Designing a nanobody against bacterial very short patch repair endonuclease

The nanobody covers two helices of this DNA repair enzyme and part of its C-terminal tail, a surface where hydrophobic side chains sit among charged ones. All structures and binding effects here come from calculation rather than experiment.

Target sequence: MDTLTPQERSERMSRVKGRNTKPELVVRRLVTALGHRYRLHYGKVPGKPDLAFPGRRKAIFVHGCFWHRHPDPTCPLARLPKSRLDFWLPKLEANRERDLAKRAQLEALGWSVIEIWECELTRAPEQLTERIMDFLGPSQSAMKHLPPDRDEAPAAGP

Starting nanobody: QVQLQESGGGLVQAGGSLRLSCAASGNISNIGIMGWYRQAPGKERELVAGIILDLKTKYADSVKGRFTISRDNAKNTVYLQMNSLKPEDTAVYYCAVRKVGDDGSPSYYDYWGQGTQVTVSS

Computed backbone of the complex, before any changes:
Amino acid sequence: MDTLTPQERSERMSRVKGRNTKPELVVRRLVTALGHRYRLHYGKVPGKPDLAFPGRRKAIFVHGCFWHRHPDPTCPLARLPKSRLDFWLPKLEANRERDLAKRAQLEALGWSVIEIWECELTRAPEQLTERIMDFLGPSQSAMKHLPPDRDEAPAAGP
Amino acid sequence: QVQLQESGGGLVQAGGSLRLSCAASGNISNIGIMGWYRQAPGKERELVAGIILDLKTKYADSVKGRFTISRDNAKNTVYLQMNSLKPEDTAVYYCAVRKVGDDGSPSYYDYWGQGTQVTVSS
Repeated sequence: MDTLTPQERSERMSRVKGRNTKPELVVRRLVTALGHRYRLHYGKVPGKPDLAFPGRRKAIFVHGCFWHRHPDPTCPLARLPKSRLDFWLPKLEANRERDLAKRAQLEALGWSVIEIWECELTRAPEQLTERIMDFLGPSQSAMKHLPPDRDEAPAAGP
Repeated sequence: QVQLQESGGGLVQAGGSLRLSCAASGNISNIGIMGWYRQAPGKERELVAGIILDLKTKYADSVKGRFTISRDNAKNTVYLQMNSLKPEDTAVYYCAVRKVGDDGSPSYYDYWGQGTQVTVSS
């Protein structure tokens, strides 16, 4: 069974949304839907996390399973290619080693880190969403009330 | 602009069931979360159940196993089936929508229905 290329992974993610969507975009939409704000590709810390919450020292990395060598042996997206292993293995191993080193550096700076794997979005989206909720805790921003010129929630009705 | 219309509330005996409906109309593209909140007298509003990006249903711990959220995508309607109702479930139930752009951009507003009263007598 052949492993998926990065392009093929992106196309599988679009089926979850119904359009061509990268795993990162799905995670961004999830986090925004949950009511959290974040910085994208935050270069002020090791690893340049895909989503960063600097005030809370939390970071989210979204990994393509093939490119970052998802260590789950059951992952269908992380299977090694059947050909050109001499080309692919060094690249994939270097990516995984770099990921581990950058995560360790970030944790040494007092950051909490969660890694999200591409396959989780299709295989276990409910469990993944729960992991993100637990990681981020309650939203800093509750669901907003009516248009911004109103201060009061419609809890008792408009 | 999203319009939300709730229906199905009312008075029910403890142990009974109700089914709430929320129909969304207007500009319904890019819905990120759609679901139900409730507010009991003297309490803060809390999430009851929601559907997040068609990826996850989320339930408050107090209703897990008793309430079920479902969606009719063709009608942009969500339902809340409430079984084994308890007096503690008495509240105004609100349908709510948060929109999220394709790139993760937040919307300026969340959208709320007018609310429907659910009263569970002991």

Numbering runs sequentially along each chain, with no antibody scheme, and every replacement is in the binder. Initially, CDR2 residues L53 and L55 lie against target L30, while K56 forms a salt bridge with target E130. In CDR3, R98 and V100 rest on target A33. Each variant is compared with the working design, the best so far.

The first variant, V100A with Y108L, underperforms badly in silico, with no reliable pose. V100 packs against target R29, T32 and A33, whereas Y108 has no stable contact. Shrinking valine to alanine may leave too little side chain to cover that helix, though neither replacement is tested alone.

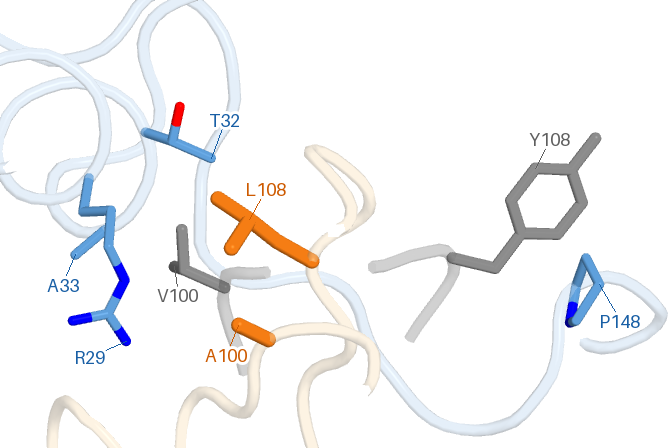
V100A and Y108L on the earlier pose near target R29, T32 and A33, with old side chains gray, new ones orange and target residues blue. In every panel, a dashed line is a polar contact in that particular model; only those that persist from model to model count as bonds in the text.

For R98Y with V100M, the predicted effect is strongly negative, and the binder finds no convincing placement. R98 normally hydrogen bonds to the backbone of target A33 and lies against target M143. Tyrosine may be unable to reproduce that bond, and methionine may fit the helix less snugly than compact valine.

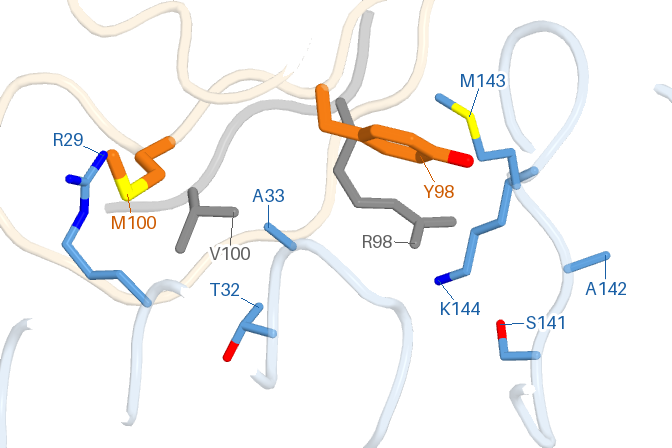
R98Y and V100M on the earlier pose, near target R29, A33 and M143.

Combining I31M, G32V, L53S and D110E is predicted to be very damaging, leaving the pose uncertain. Serine plausibly gives up the hydrophobic packing of L53 on target R29 and L30. However, valine also adds bulk beside target A33, and the replaced D110 touches target M143.

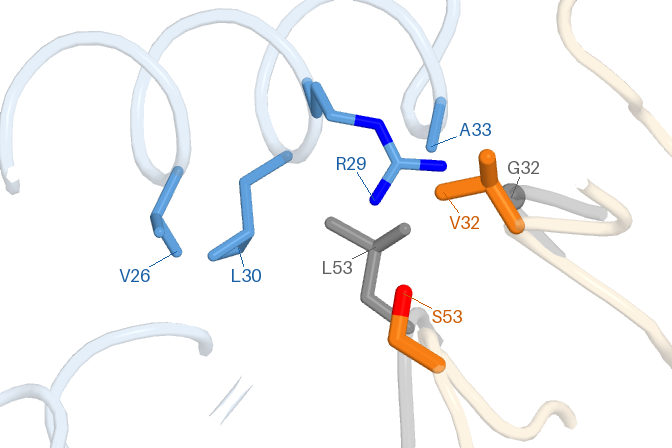
L53S and G32V on the earlier pose, beside target R29, L30 and A33.

With K56R, G101Q, D102E and S105K, the modelled interaction gets weaker. E102 gains a salt bridge with target R29 and Q101 a backbone bond to target T32. But the pose shifts, R56 lacks the lysine's salt bridge to target E130, and R98 lets go of target A33 and M143. The losses apparently outweigh the gains.

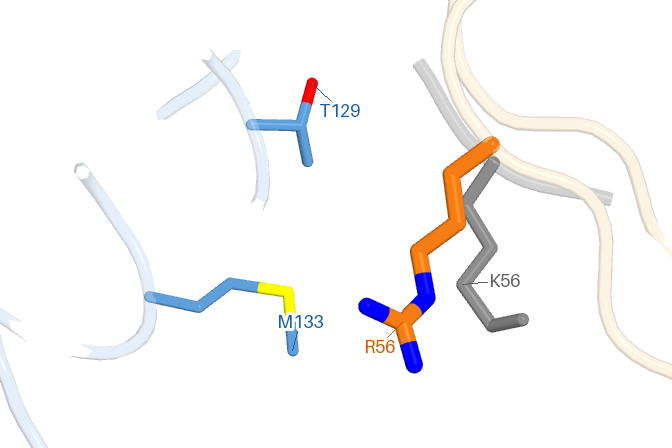
K56R near target T129 and M133, with the old binder laid onto the new pose.

G32A with Y109R outperforms the start in silico and becomes the working design. Position 32 still only grazes target A33, and position 109 has no stable contact before or after. The binder shifts, bringing framework L47 against target L146, but the replaced residues' contacts don't explain the gain.

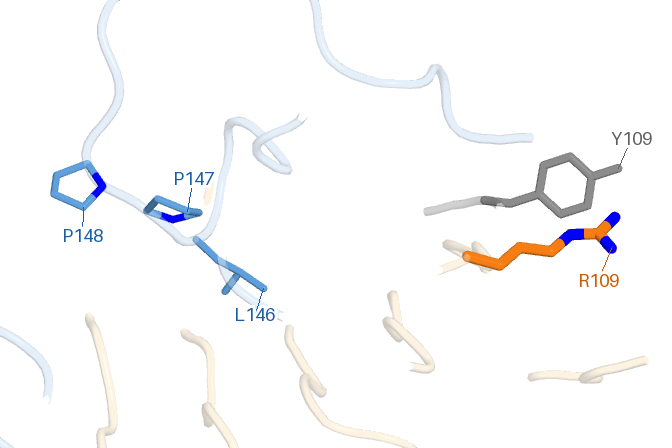
Y109R near target L146, P147 and P148.

The predicted effect of I28T, L53M, L55M and S107G is positive, and all four are carried forward. The methionines keep the leucines' contacts, M53 on target R29 and L30, and M55 on target L30 and P125. T28 stays clear and G107 just brushes target T32. As the pose shifts, D103 gains a backbone bond to target R28 and L47 loses its contact. Flexible methionines may settle better here, although their contribution isn't isolated.

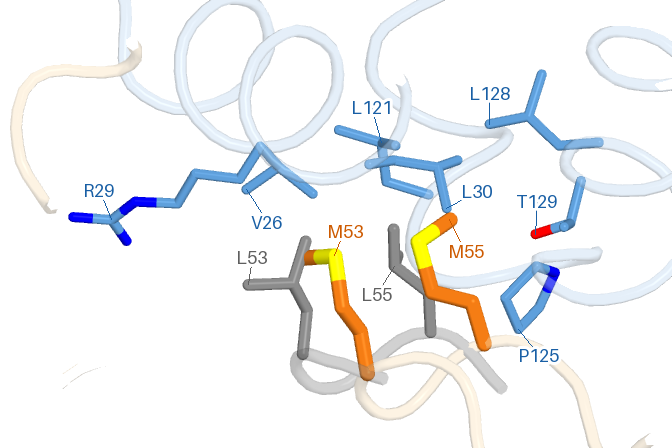
L53M and L55M among target V26, R29, L30 and P125.

A variant carrying A32G, M55L, D103G and R109K underperforms in silico. The replaced positions keep their contacts, including the backbone bond from 103 to target R28, which needs no side chain. The cost may lie in a shift that breaks the salt bridge K56 now makes with target E126 and separates R98 and Y108 from target S141.

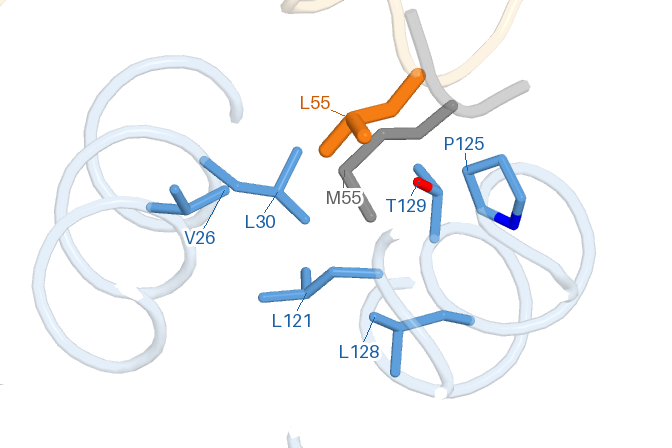
M55L beside target V26, L30 and P125.

Together, I52W, A96L, D103Y and P106N are predicted to be severely damaging, and no dependable pose emerges. I52 sits at the edge of target L30 and L34, where tryptophan may be too large. Replacing D103, which bonds to target R28, and P106, which rests on target Y38, could also disturb CDR3.

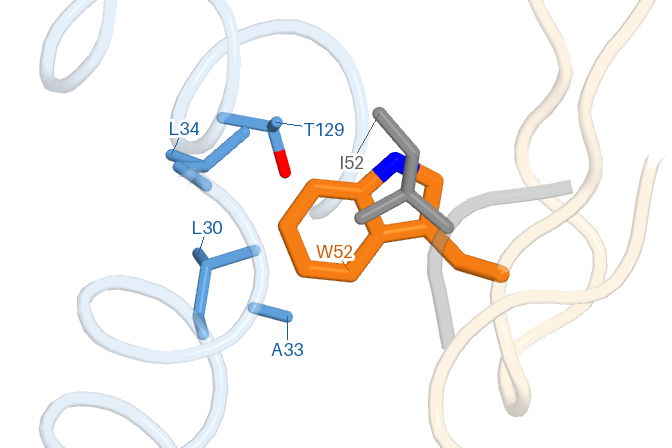
I52W on the earlier pose, near target L30, A33 and L34.

A96F with V97M is predicted to be tolerated, with no real gain, so the working design stays. Both positions lose their faint contact with target M143, and Y108 leaves target S141. Those contacts seem to matter little, and bulk at 96 is evidently acceptable in this combination.

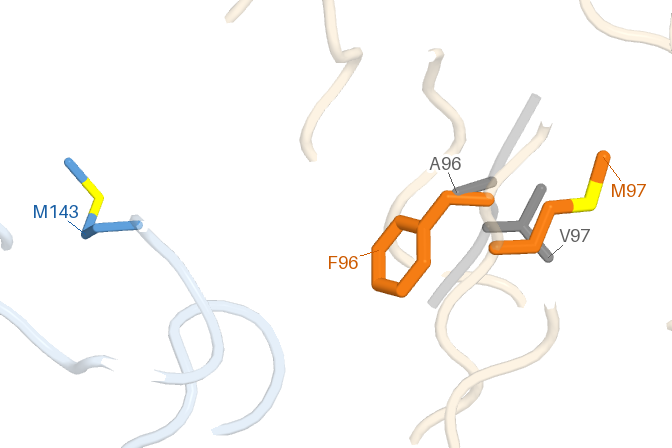
A96F and V97M near target M143.

With K58I and P106G, the modelled interaction gets stronger, giving a new working design. Position 58 loses a slight contact with target M133, and 106 leaves target Y38. The gains come elsewhere: binder N30 and V100 make backbone hydrogen bonds to target R29, and D103 forms a salt bridge with target R28. Exchanging rigid proline for glycine may let CDR3 settle against the helix, though K58I could contribute.

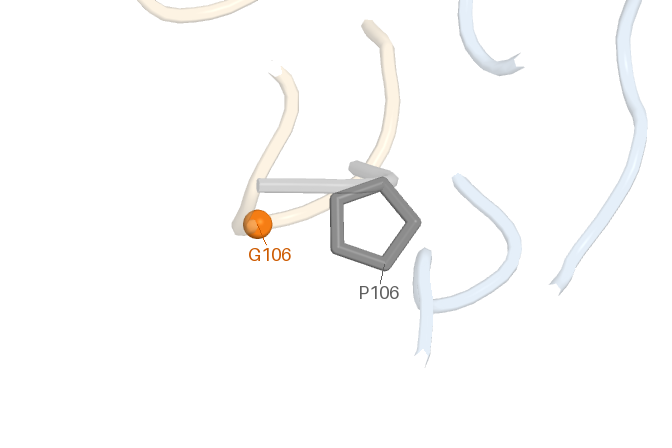
P106G with the old binder laid onto the new pose, and no target residue close enough to draw.

I52M with D110Q falls far behind the working design in silico. The binder adopts a different pose, with position 52 moving from target L30 and L34 to M133, G137 and P138, and 110 from target D149 to P147. These new contacts apparently make a poor substitute for the previous arrangement.

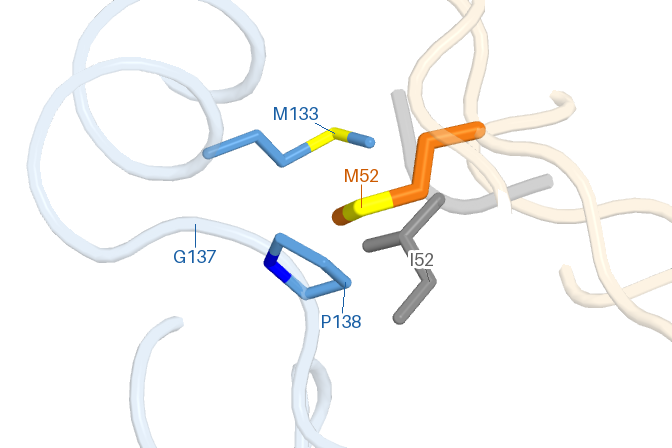
I52M near target M133, G137 and P138, with the old binder laid onto the new pose.

For M55R with G104L, the predicted effect is sharply negative. R55 reaches target L121 but gives up target V26, L30 and the backbone bond to E126, suggesting that a charge suits this hydrophobic patch poorly. L104 touches target L25 and R28 but lacks the glycine's backbone bonds to target T32 and Y38. Backbone bonds from binder N30, V100 and D103 also disappear.

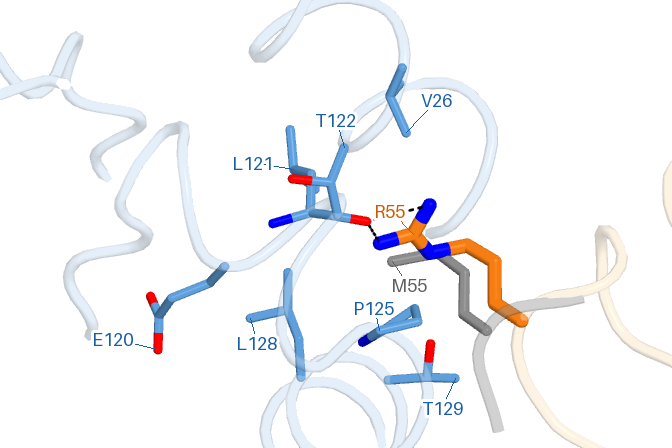
M55R among target V26, L121 and P125.

M53V with G107L makes the modelled interaction much weaker. Valine, shorter and branched near the backbone, loses the methionine's packing on target R29 and L30, while L107 only skims target T32. Binder N30, V100 and G101 all lose their backbone bonds to target R29, so a long side chain at 53 may help hold that arginine in place.

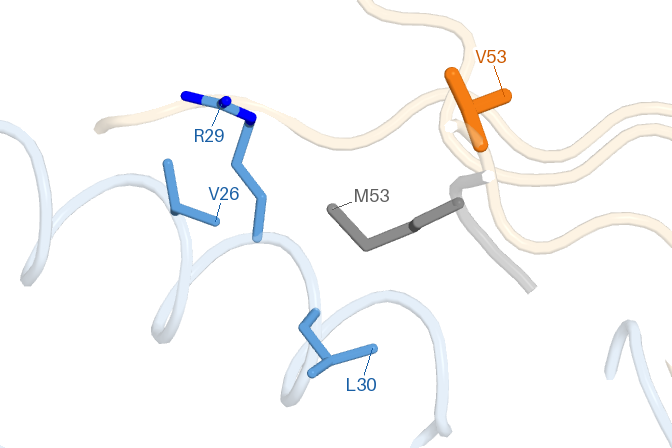
M53V beside target V26, R29 and L30.

The set N30Q, A32V, I52R and G106K is predicted to be highly damaging. The binder docks differently: Q30 trades target R29 for P125, E126 and T129, V32 and R52 meet target M133, and K106 forms salt bridges with target D149 and D151. Attractive as those pairings look, they don't appear to repay the loss of the earlier pose.

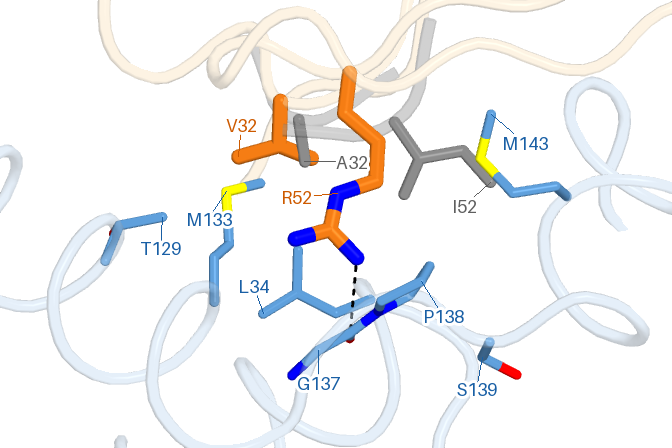
I52R and A32V near target L34, M133 and M143, with the old binder laid onto the new pose.

R98G with R109G underperforms in silico. R98 holds target A33, and R109 by now has a salt bridge with target D151, but neither glycine keeps a stable contact. The pose shifts and D103 loses its salt bridge too. Either arginine, or both, could account for the decline.

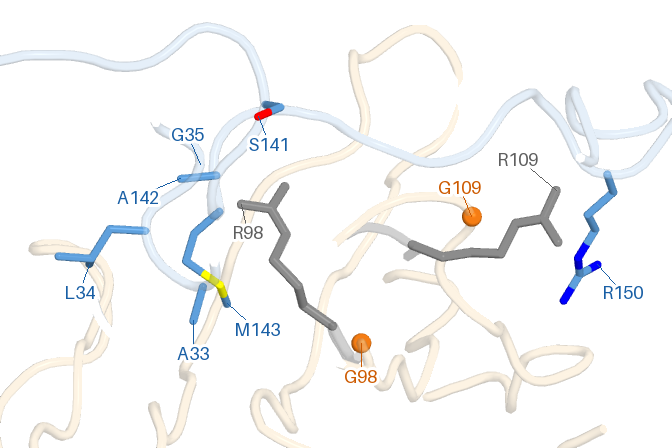
R98G and R109G near target A33, S141 and R150.

With R98Q and D102T, the modelled interaction weakens. The shorter, neutral Q98 leaves target A33 for L146. T102 gains packing on target R28 and R29, but the binder shifts and the backbone bonds from N30, V100 and G101 to target R29 are lost, despite new contacts nearby. This again suggests that arginine at 98 helps position the loop.

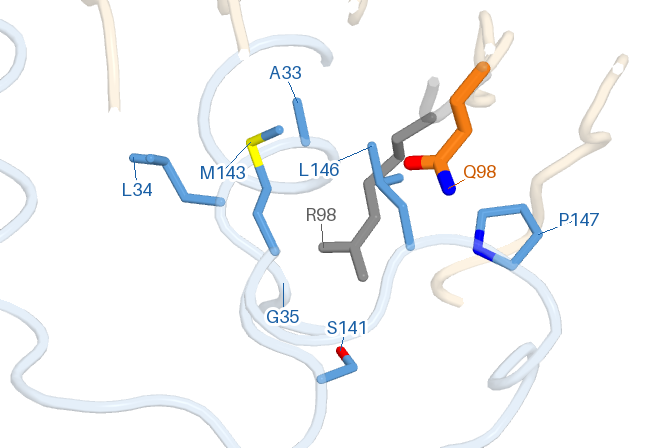
R98Q near target A33, S141 and L146.

The best design overall is the one reached with K58I and P106G, which also carries I28T, G32A, L53M, L55M, S107G and Y109R. It far outperforms the start in silico, and its interface is predicted with confidence.

Final nanobody: QVQLQESGGGLVQAGGSLRLSCAASGNTSNIAIMGWYRQAPGKERELVAGIIMDMKTIYADSVKGRFTISRDNAKNTVYLQMNSLKPEDTAVYYCAVRKVGDDGSGGYRDYWGQGTQVTVSS

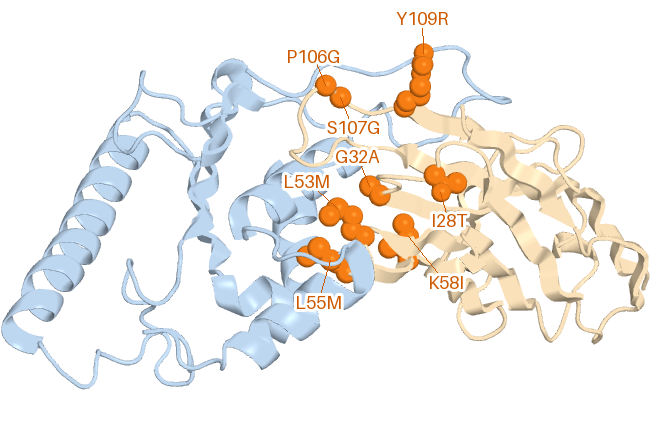
The final complex, target pale blue and binder pale orange, with side chains that differ from the start as orange spheres.

For this target, the predictions favor long, uncharged hydrophobic side chains at binder positions 53 and 55, covering target V26, R29, L30 and P125, and lysine at 56 to pair with target E126 and E130. They favor R98 and V100 against target A33, with backbone bonds from binder N30, V100 and G101 to target R29. D103 complements target R28, and R109 complements target D151. Glycine suits 104, where the backbone meets target T32 and Y38, and also 106 and 107.

The predictions argue against short side chains at 53, charge at 55, valine at 32, leucine at 104 or 107, and replacing I52, R98 or V100. Because replacements always come in groups, these preferences are inferences, but the computed results repeatedly favor preserving the hold on the helix around target R29 over adding contacts elsewhere.